# Edits to an antibody Fv against a DddA-like deaminase toxin

The target was a DddA-like double-stranded DNA deaminase toxin from Amycolatopsis.

Target sequence: MEQARQRVGRATAAGSEARGEWVRSDGWSVRVTSGLGDEHHDAVVRFARSSRLPPAVTRLARHVEVKVAVAMREQGLRDETVVIDRQICGTRPFDQAQPFTCDKYLARFLPPGARLRVVQADGTVATYTGQDEGSE

Starting Fv, with heavy (HC) and light (LC) chains each numbered sequentially: VH: QVQLQESGPGLVAPSQSLSITCTVSGFSLTLYFVNWVRQPPGKGLEWLGMINVTGDTAYNSALKSRLSISKDNSKSQVFLKMNSLHTDDTARYYCARILLDDFDYWGQGTTVTVSS VL: DIVLTQSPASLSASVGETVTITCRASGNIDYYLAWYQQKQGKSPQLLVYYASDLEDGVPSRFSGSGSGTQYSLKINSLQPDDFGSYYCQHSYDGPLTFGGGTKLEIK

Modelled complex:
Amino acid sequence: MEQARQRVGRATAAGSEARGEWVRSDGWSVRVTSGLGDEHHDAVVRFARSSRLPPAVTRLARHVEVKVAVAMREQGLRDETVVIDRQICGTRPFDQAQPFTCDKYLARFLPPGARLRVVQADGTVATYTGQDEGSE
Amino acid sequence: QVQLQESGPGLVAPSQSLSITCTVSGFSLTLYFVNWVRQPPGKGLEWLGMINVTGDTAYNSALKSRLSISKDNSKSQVFLKMNSLHTDDTARYYCARILLDDFDYWGQGTTVTVSS
Amino acid sequence: DIVLTQSPASLSASVGETVTITCRASGNIDYYLAWYQQKQGKSPQLLVYYASDLEDGVPSRFSGSGSGTQYSLKINSLQPDDFGSYYCQHSYDGPLTFGGGTKLEIK
Repeated sequence: MEQARQRVGRATAAGSEARGEWVRSDGWSVRVTSGLGDEHHDAVVRFARSSRLPPAVTRLARHVEVKVAVAMREQGLRDETVVIDRQICGTRPFDQAQPFTCDKYLARFLPPGARLRVVQADGTVATYTGQDEGSE
Repeated sequence: QVQLQESGPGLVAPSQSLSITCTVSGFSLTLYFVNWVRQPPGKGLEWLGMINVTGDTAYNSALKSRLSISKDNSKSQVFLKMNSLHTDDTARYYCARILLDDFDYWGQGTTVTVSS
Repeated sequence: DIVLTQSPASLSASVGETVTITCRASGNIDYYLAWYQQKQGKSPQLLVYYASDLEDGVPSRFSGSGSGTQYSLKINSLQPDDFGSYYCQHSYDGPLTFGGGTKLEIK
């Protein structure tokens, strides 16, 4: 994890779009880009629309952790780790009251019962568990 | 179609109070924060404050003692009040919606002139 | 409060040129930086958020970069429609602040 954090920090400092690293459960590490214009972004947007999530939530499609969560659905993965170059949005005092944050919606993107560990820029780990899709 | 529209008094005397109403459509004030930003003639943008979905507010530190922001969710209106006006408060006043951390929709603004 | 210092304050350039505008923060803002374009007599328009992410409908010739306290907006192959004023804004903590602006004029 520390080496992945250092690689992500170097990529961000160099201005690279590869601002996350998916440390996959299958033993591979994959660089993940933040922002628009890639297949992961498009998959998140499709999922959010088909699931009738609030339209504002599609803006979260730019985030590495949300891209990985939807990719876990697509690949049938249930226990994964991702390293990101920043703190998870919605976890600061300033943005905790925002309703459409990664902190509030990651569980909705994850497969039900699946687990994603997000290693933040400060080295802390936040763990998210997929929410039941059948809730009323 | 998201819209914000400011309505204000136009001309206000020094030492009086300013009241501006932002009327929004196309979104709910229970789901989005609204911010106030002003721009004096020929100058840059200055953030004034915001009101969150539960009605909590934050203000520009230099202006905090003179500002009050409130809203009426049922009328889709956000209100800005500024007390003790001086001529330096002459500006175009905008309301803007925040999504996450940035202003994705702005009103067209309303000009307020503070003059005797 | 975090102060944003934009440079240059004004800039003249020709259509087809590439320009870079910088925004320096007085403290770490951890990518919570947005860029806005404002044309004469109009409201600001969001271009870039989270330091590097383009708002929908913004041409790819705009790009943002930076980290920590140093951020830039780059405009490749300037078009006539790109002339106007540009502002950075942070949302790292309250109060929010804007940079002083950069006026981009046709040469």

All structures and binding outcomes described here were computed, and none was measured.

## CDR-H1 and the light-chain contacts

The first step made the edit HC Y32G, at a CDR-H1 tyrosine that lay against target Ala56 and Phe100. The predicted outcome for binding was a decline. No reliable pose emerged for the glycine variant, so its contacts could not be read. Removing the ring probably left this nonpolar patch uncovered and may also have loosened the loop.

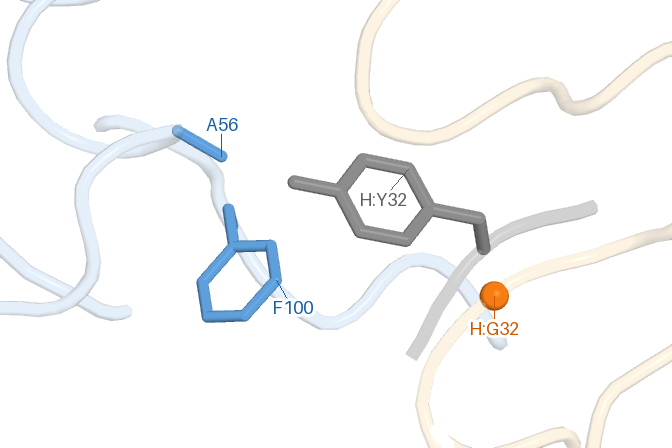
HC Y32G with target Ala56 and Phe100, showing the old side chain in gray, the new residue in orange and target residues in blue. In every panel, a dashed line is a polar contact in that particular model; the text follows the consensus of the predictions, so the two can differ.

LC Y92F altered a CDR-L3 residue whose backbone was hydrogen-bonded to target Arg92. The variant's modelled binding paralleled that of the reference, the best design so far. Phenylalanine kept the bond, which depended on the main chain, and the hydroxyl therefore appeared dispensable.

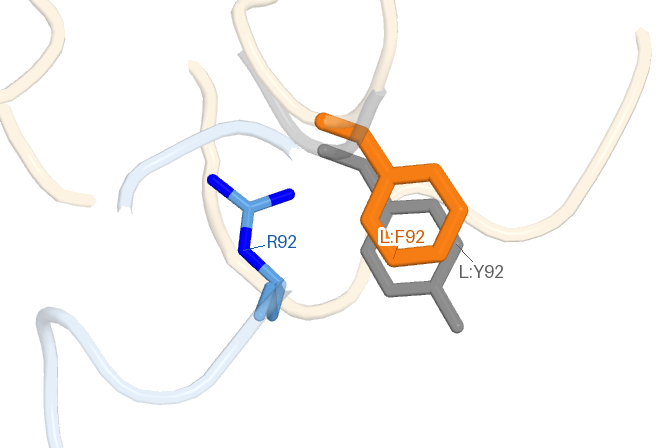
LC Y92F with target Arg92.

LC Y49Q replaced a framework tyrosine that rested on target Arg59 and Arg62. The computed affinity roughly equalled that of the reference. Glutamine formed hydrogen bonds to both arginines and still lay against Arg62, while LC Tyr50 lost contact with target His63. The new polar contacts seemed only to compensate for the packing given up.

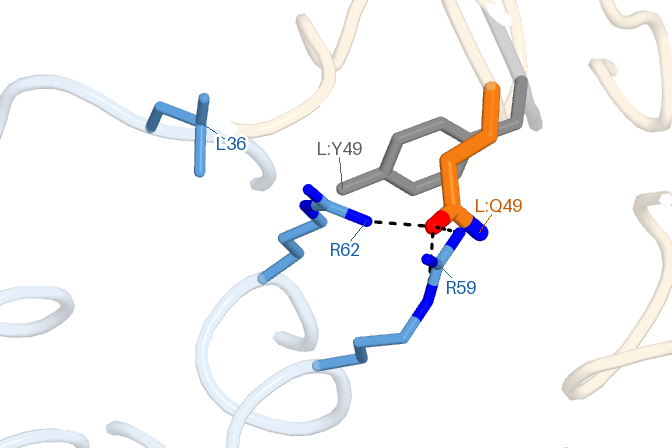
LC Y49Q with target Leu36, Arg59 and Arg62.

HC F33Y added a hydroxyl to the CDR-H1 ring that contacted target Ala97 and Gln98. The substitution enhanced predicted affinity and was carried forward. Tyrosine retained that packing, extended it to target Phe94 and formed hydrogen bonds with the backbone of Phe94 and Gln98. Exposed main-chain groups on this target loop offered partners for a hydroxyl, which probably explained the gain.

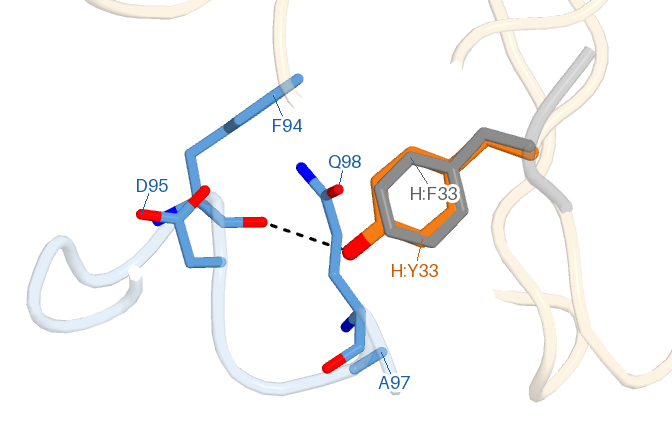
HC F33Y with target Phe94, Asp95, Ala97 and Gln98.

The next step was LC Y32R/Y49D. In CDR-L1, Tyr32 had lain against target Arg92, while framework Tyr49 covered target Arg59 and Arg62. With both edits applied, binding was predicted to be enhanced, and the pair entered the reference. LC Asp49 formed salt bridges with Arg59 and Arg62, and LC Glu55 also engaged Arg62. LC Arg32 made a hydrogen bond to the backbone of target Gln87 and lay against Arg92 despite their like charges. An acid plausibly suited the arginine pair better than neutral tyrosine or glutamine, but neither edit was tested alone, so the gain could not be assigned.

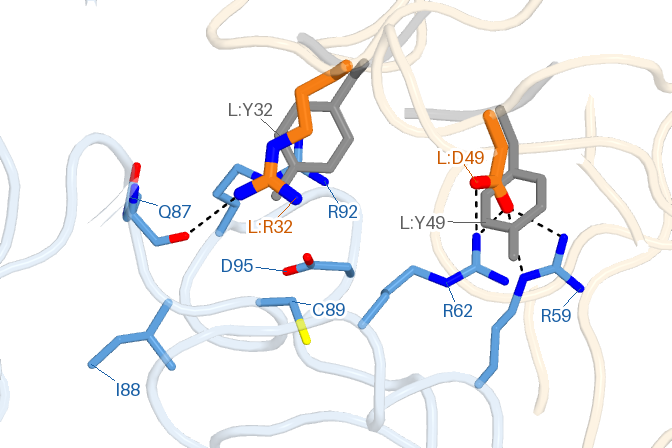
LC Y32R/Y49D with target Arg59, Arg62, Gln87 and Arg92.

## The heavy-chain loops and CDR-L2

HC D102N neutralized a CDR-H3 aspartate that formed a salt bridge with target Arg59. The predicted outcome was essentially no change, and the edit was not kept. Asparagine made only marginal contact with the arginine. Because LC Asp49 and Glu55 already paired with Arg59, the heavy-chain charge may have been redundant.

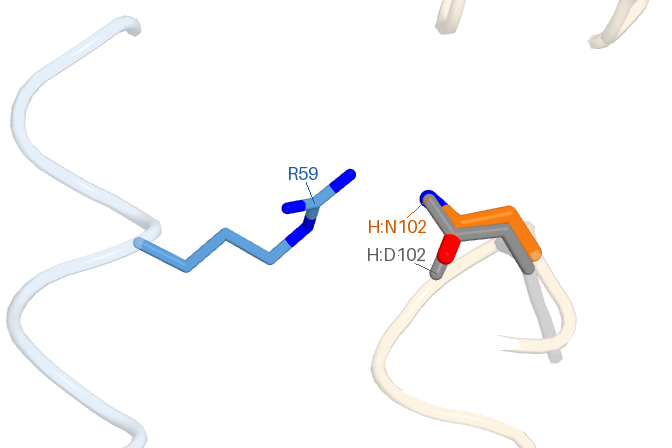
HC D102N with target Arg59.

HC Y32F removed the hydroxyl from a ring that, in the current reference, touched only target Phe100. The variant outperformed the reference in predicted binding and replaced it. Phenylalanine contacted both Ala56 and Phe100 of the target. Taken with the glycine result, this suggested that the patch favored a large, fully nonpolar side chain. Distant contacts also shifted, with LC Asp53 gaining a salt bridge to target Arg86 and LC Asp30 and Tyr31 losing hydrogen bonds, so the cause may not have been purely local.

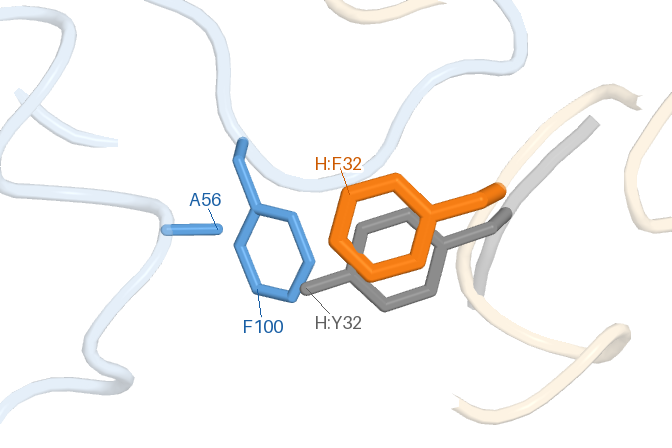
HC Y32F with target Ala56 and Phe100.

HC L99I/LC D53S changed two loops at once. In CDR-H3, Leu99 had rested on target Arg59; in CDR-L2, Asp53 had formed salt bridges with target Arg19 and Arg86 and a hydrogen bond with Ser34. The computed affinity trailed that of the reference by a wide margin. HC Ile99 contacted Ala56 and Arg59, but LC Ser53 only grazed the target, and neighboring LC Ser52 lost its hydrogen bond to Arg19. The missing polar contacts offered one explanation, although this step could not separate the two edits.

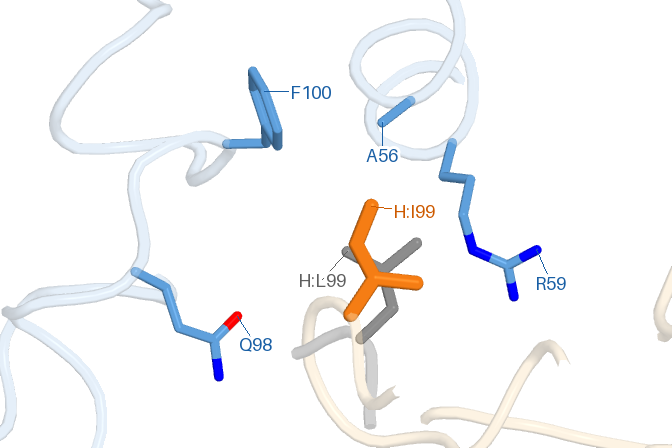
HC L99I with target Ala56, Arg59, Gln98 and Phe100.

HC Y33L replaced the tyrosine that packed against target Ala97 and Gln98 and was hydrogen-bonded to the backbone of Phe94, Ala97 and Gln98. The substitution sharply reduced predicted affinity. Leucine touched only Gln98, and HC Ile98 lost contact with target Phe94. The shorter aliphatic side chain could supply neither the hydroxyl nor the broad ring face, and both losses probably mattered.

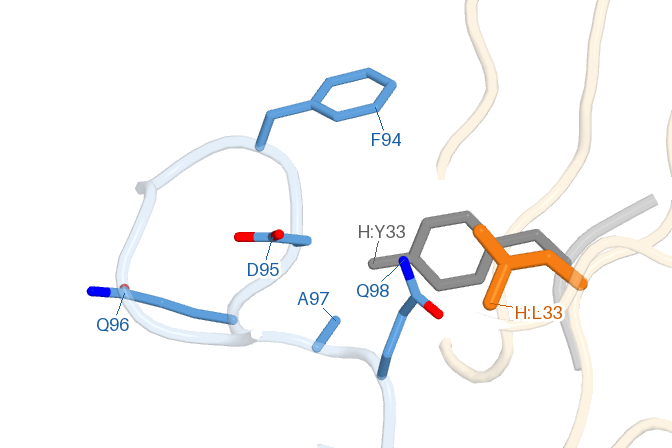
HC Y33L with the target loop from Phe94 to Gln98.

LC D53S was then made alone, again removing the aspartate that engaged target Arg19, Ser34 and Arg86. With this edit applied, binding was expected to be reduced. Serine merely brushed target Gly35 and Arg62 and replaced none of the salt bridges, supporting a role for negative charge here. The decline was smaller than for the double edit, which implied that HC L99I had added a cost, at least in that combination. The isoleucine's own contacts did not show why.

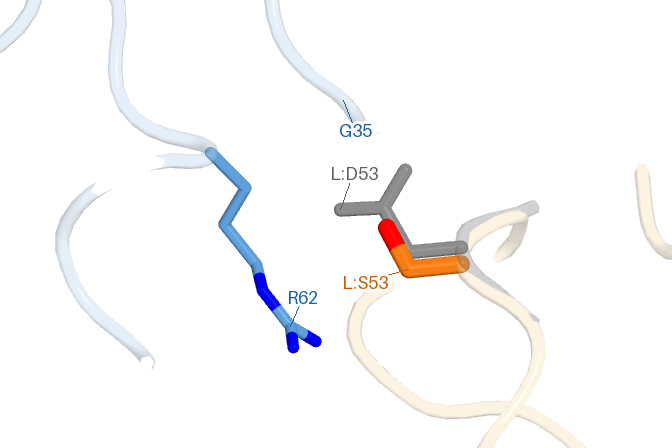
LC D53S with target Gly35 and Arg62, the old binder being superimposed on the new pose.

LC Y50D altered a CDR-L2 tyrosine that lay against target Arg86, with a hydrogen bond to the backbone of target Asp85 and another from its own backbone to Arg19. The predicted outcome was an improvement, and the variant became the reference. Aspartate gave up the Asp85 bond, kept the other contacts and formed a salt bridge with Arg86, which LC Asp53 relinquished. Giving Arg19 and Arg86 an acidic partner each may have been more favorable than sharing one between them.

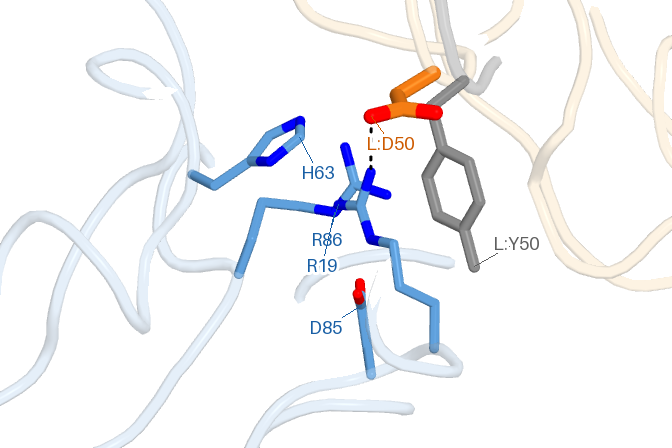
LC Y50D with target Arg19, His63, Asp85 and Arg86.

LC D56N changed a CDR-L2 residue that rested on target Leu36. The variant's modelled binding was on a par with the reference, which was retained. Asparagine made the same contact. With no salt bridge at stake, a side chain of similar shape apparently served equally well.

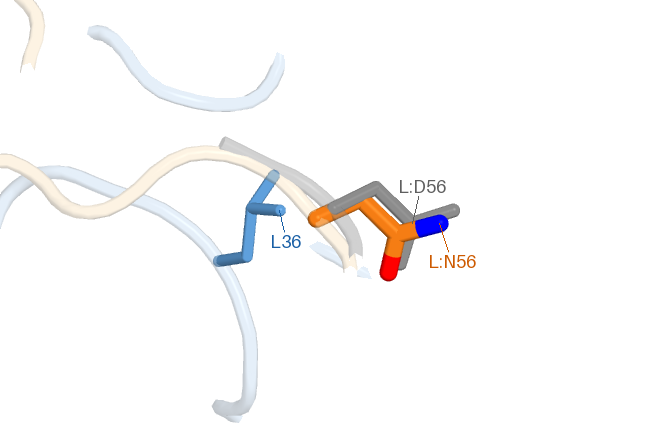
LC D56N with target Leu36.

## The CDR3 loops and CDR-H1

HC L100T/LC Y92N edited both CDR3 loops. HC Leu100 had packed against target Arg59, Leu60 and Thr101, with its backbone bonded to Gln98, while the backbone of LC Tyr92 was bonded to target Arg92. The predicted affinity fell far short of that of the reference. Both backbone hydrogen bonds survived, but threonine lost all of the leucine's packing, and HC Leu99 left target Ala56. Loss of nonpolar bulk at HC position 100 was a plausible cause. However, the only other edit at LC position 92 had preserved the ring, so a cost from asparagine could not be excluded.

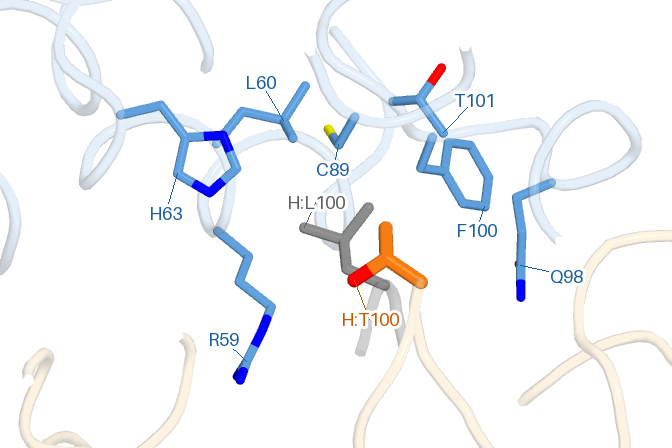
HC L100T with target Arg59, Leu60, Gln98 and Thr101.

HC Y33L was revisited in the reference that now carried LC Asp50. Here the tyrosine contacted target Ala97 and Gln98 and was bonded to the backbone of Phe94 and Gln98. The substitution again greatly reduced computed affinity. Leucine kept only the Gln98 contact, HC Ile98 again left target Phe94, and LC Arg32 lost its bond to target Gln87. The repeated result suggested that the tyrosine also helped hold the target loop against other binder residues.

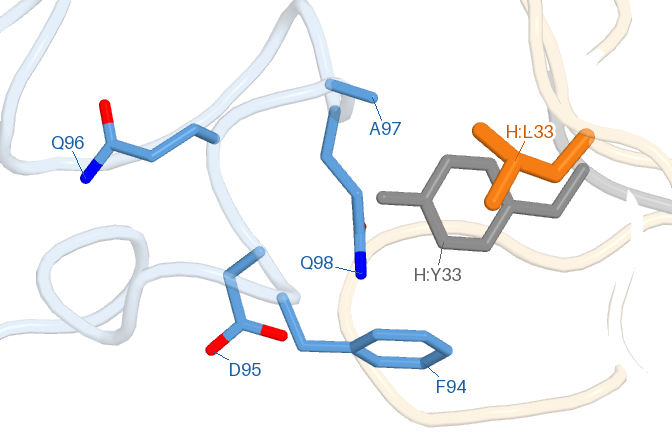
HC Y33L with target Phe94, Gln96, Ala97 and Gln98.

HC L99Y/LC S91A followed. HC Leu99 had touched target Ala56 and Arg59, while LC Ser91 in CDR-L3 contacted target Phe94 and was bonded through its backbone to Arg92. With the pair applied, predicted binding was maintained, and the reference stood. HC Tyr99 added packing against target Phe100 and hydrogen bonds to the backbone of Ala56 and Phe100, and LC Ala91 preserved the serine's contacts. These additions may have been offset as HC Leu100 lost target Arg59 and LC Leu96 lost target Phe94.

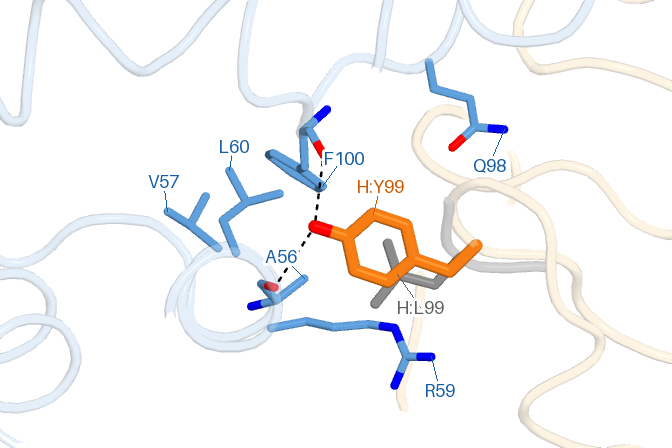
HC L99Y with target Ala56, Arg59 and Phe100.

LC S91D placed an acid at the same serine, beside target Arg92 and Phe94. The predicted outcome was a steep decline. Aspartate kept the backbone bond but formed no salt bridge with Arg92 and lost the Phe94 contact. HC Ile98 also left Phe94, and HC Asp101 lost its salt bridge with Arg92, although LC Arg32 gained one with target Asp95. A carboxylate was probably poorly accommodated near the aromatic ring, where neutral serine and alanine had both fitted.

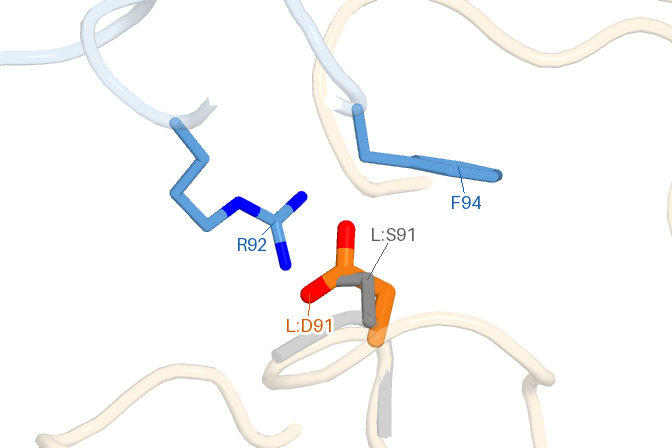
LC S91D with target Arg92 and Phe94.

## The resulting interface

The best design overall carried HC Y32F/F33Y and LC Y32R/Y49D/Y50D. It was predicted to bind far better than the starting Fv, and its interface was modelled with confidence.

Final Fv: VH: QVQLQESGPGLVAPSQSLSITCTVSGFSLTLFYVNWVRQPPGKGLEWLGMINVTGDTAYNSALKSRLSISKDNSKSQVFLKMNSLHTDDTARYYCARILLDDFDYWGQGTTVTVSS VL: DIVLTQSPASLSASVGETVTITCRASGNIDYRLAWYQQKQGKSPQLLVDDASDLEDGVPSRFSGSGSGTQYSLKINSLQPDDFGSYYCQHSYDGPLTFGGGTKLEIK

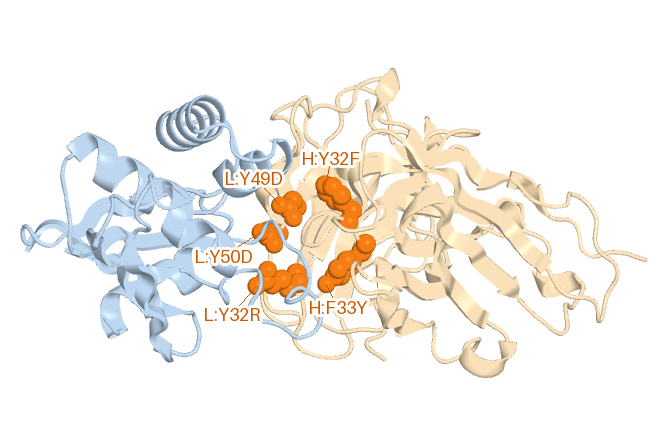
The whole final complex, with the target in pale blue, the binder in pale orange and side chains that differ from the start as orange spheres.

On the heavy chain, the predictions favored aromatic and nonpolar side chains: tyrosine at position 33 to bond with the backbone of the target's Phe94–Gln98 loop, and phenylalanine at position 32 against target Ala56 and Phe100. Leucine at positions 99 and 100 was also worth retaining, although that evidence came from paired edits and tyrosine was tolerated at 99.

On the light chain, they favored acids facing the target's arginines: Asp50 at Arg86, Asp53 at Arg19 and, tested only together with LC Arg32, Asp49 at Arg59 and Arg62. Not every charge was needed, since HC Asp102 and LC Asp56 could each be neutralized with little predicted effect.

The changes to avoid were loss of the ring at HC position 32 or 33, loss of the charge at LC position 53, and an acid at LC position 91. Despite the nearby target Arg92, the predictions there favored a small, neutral residue that preserved packing around target Phe94.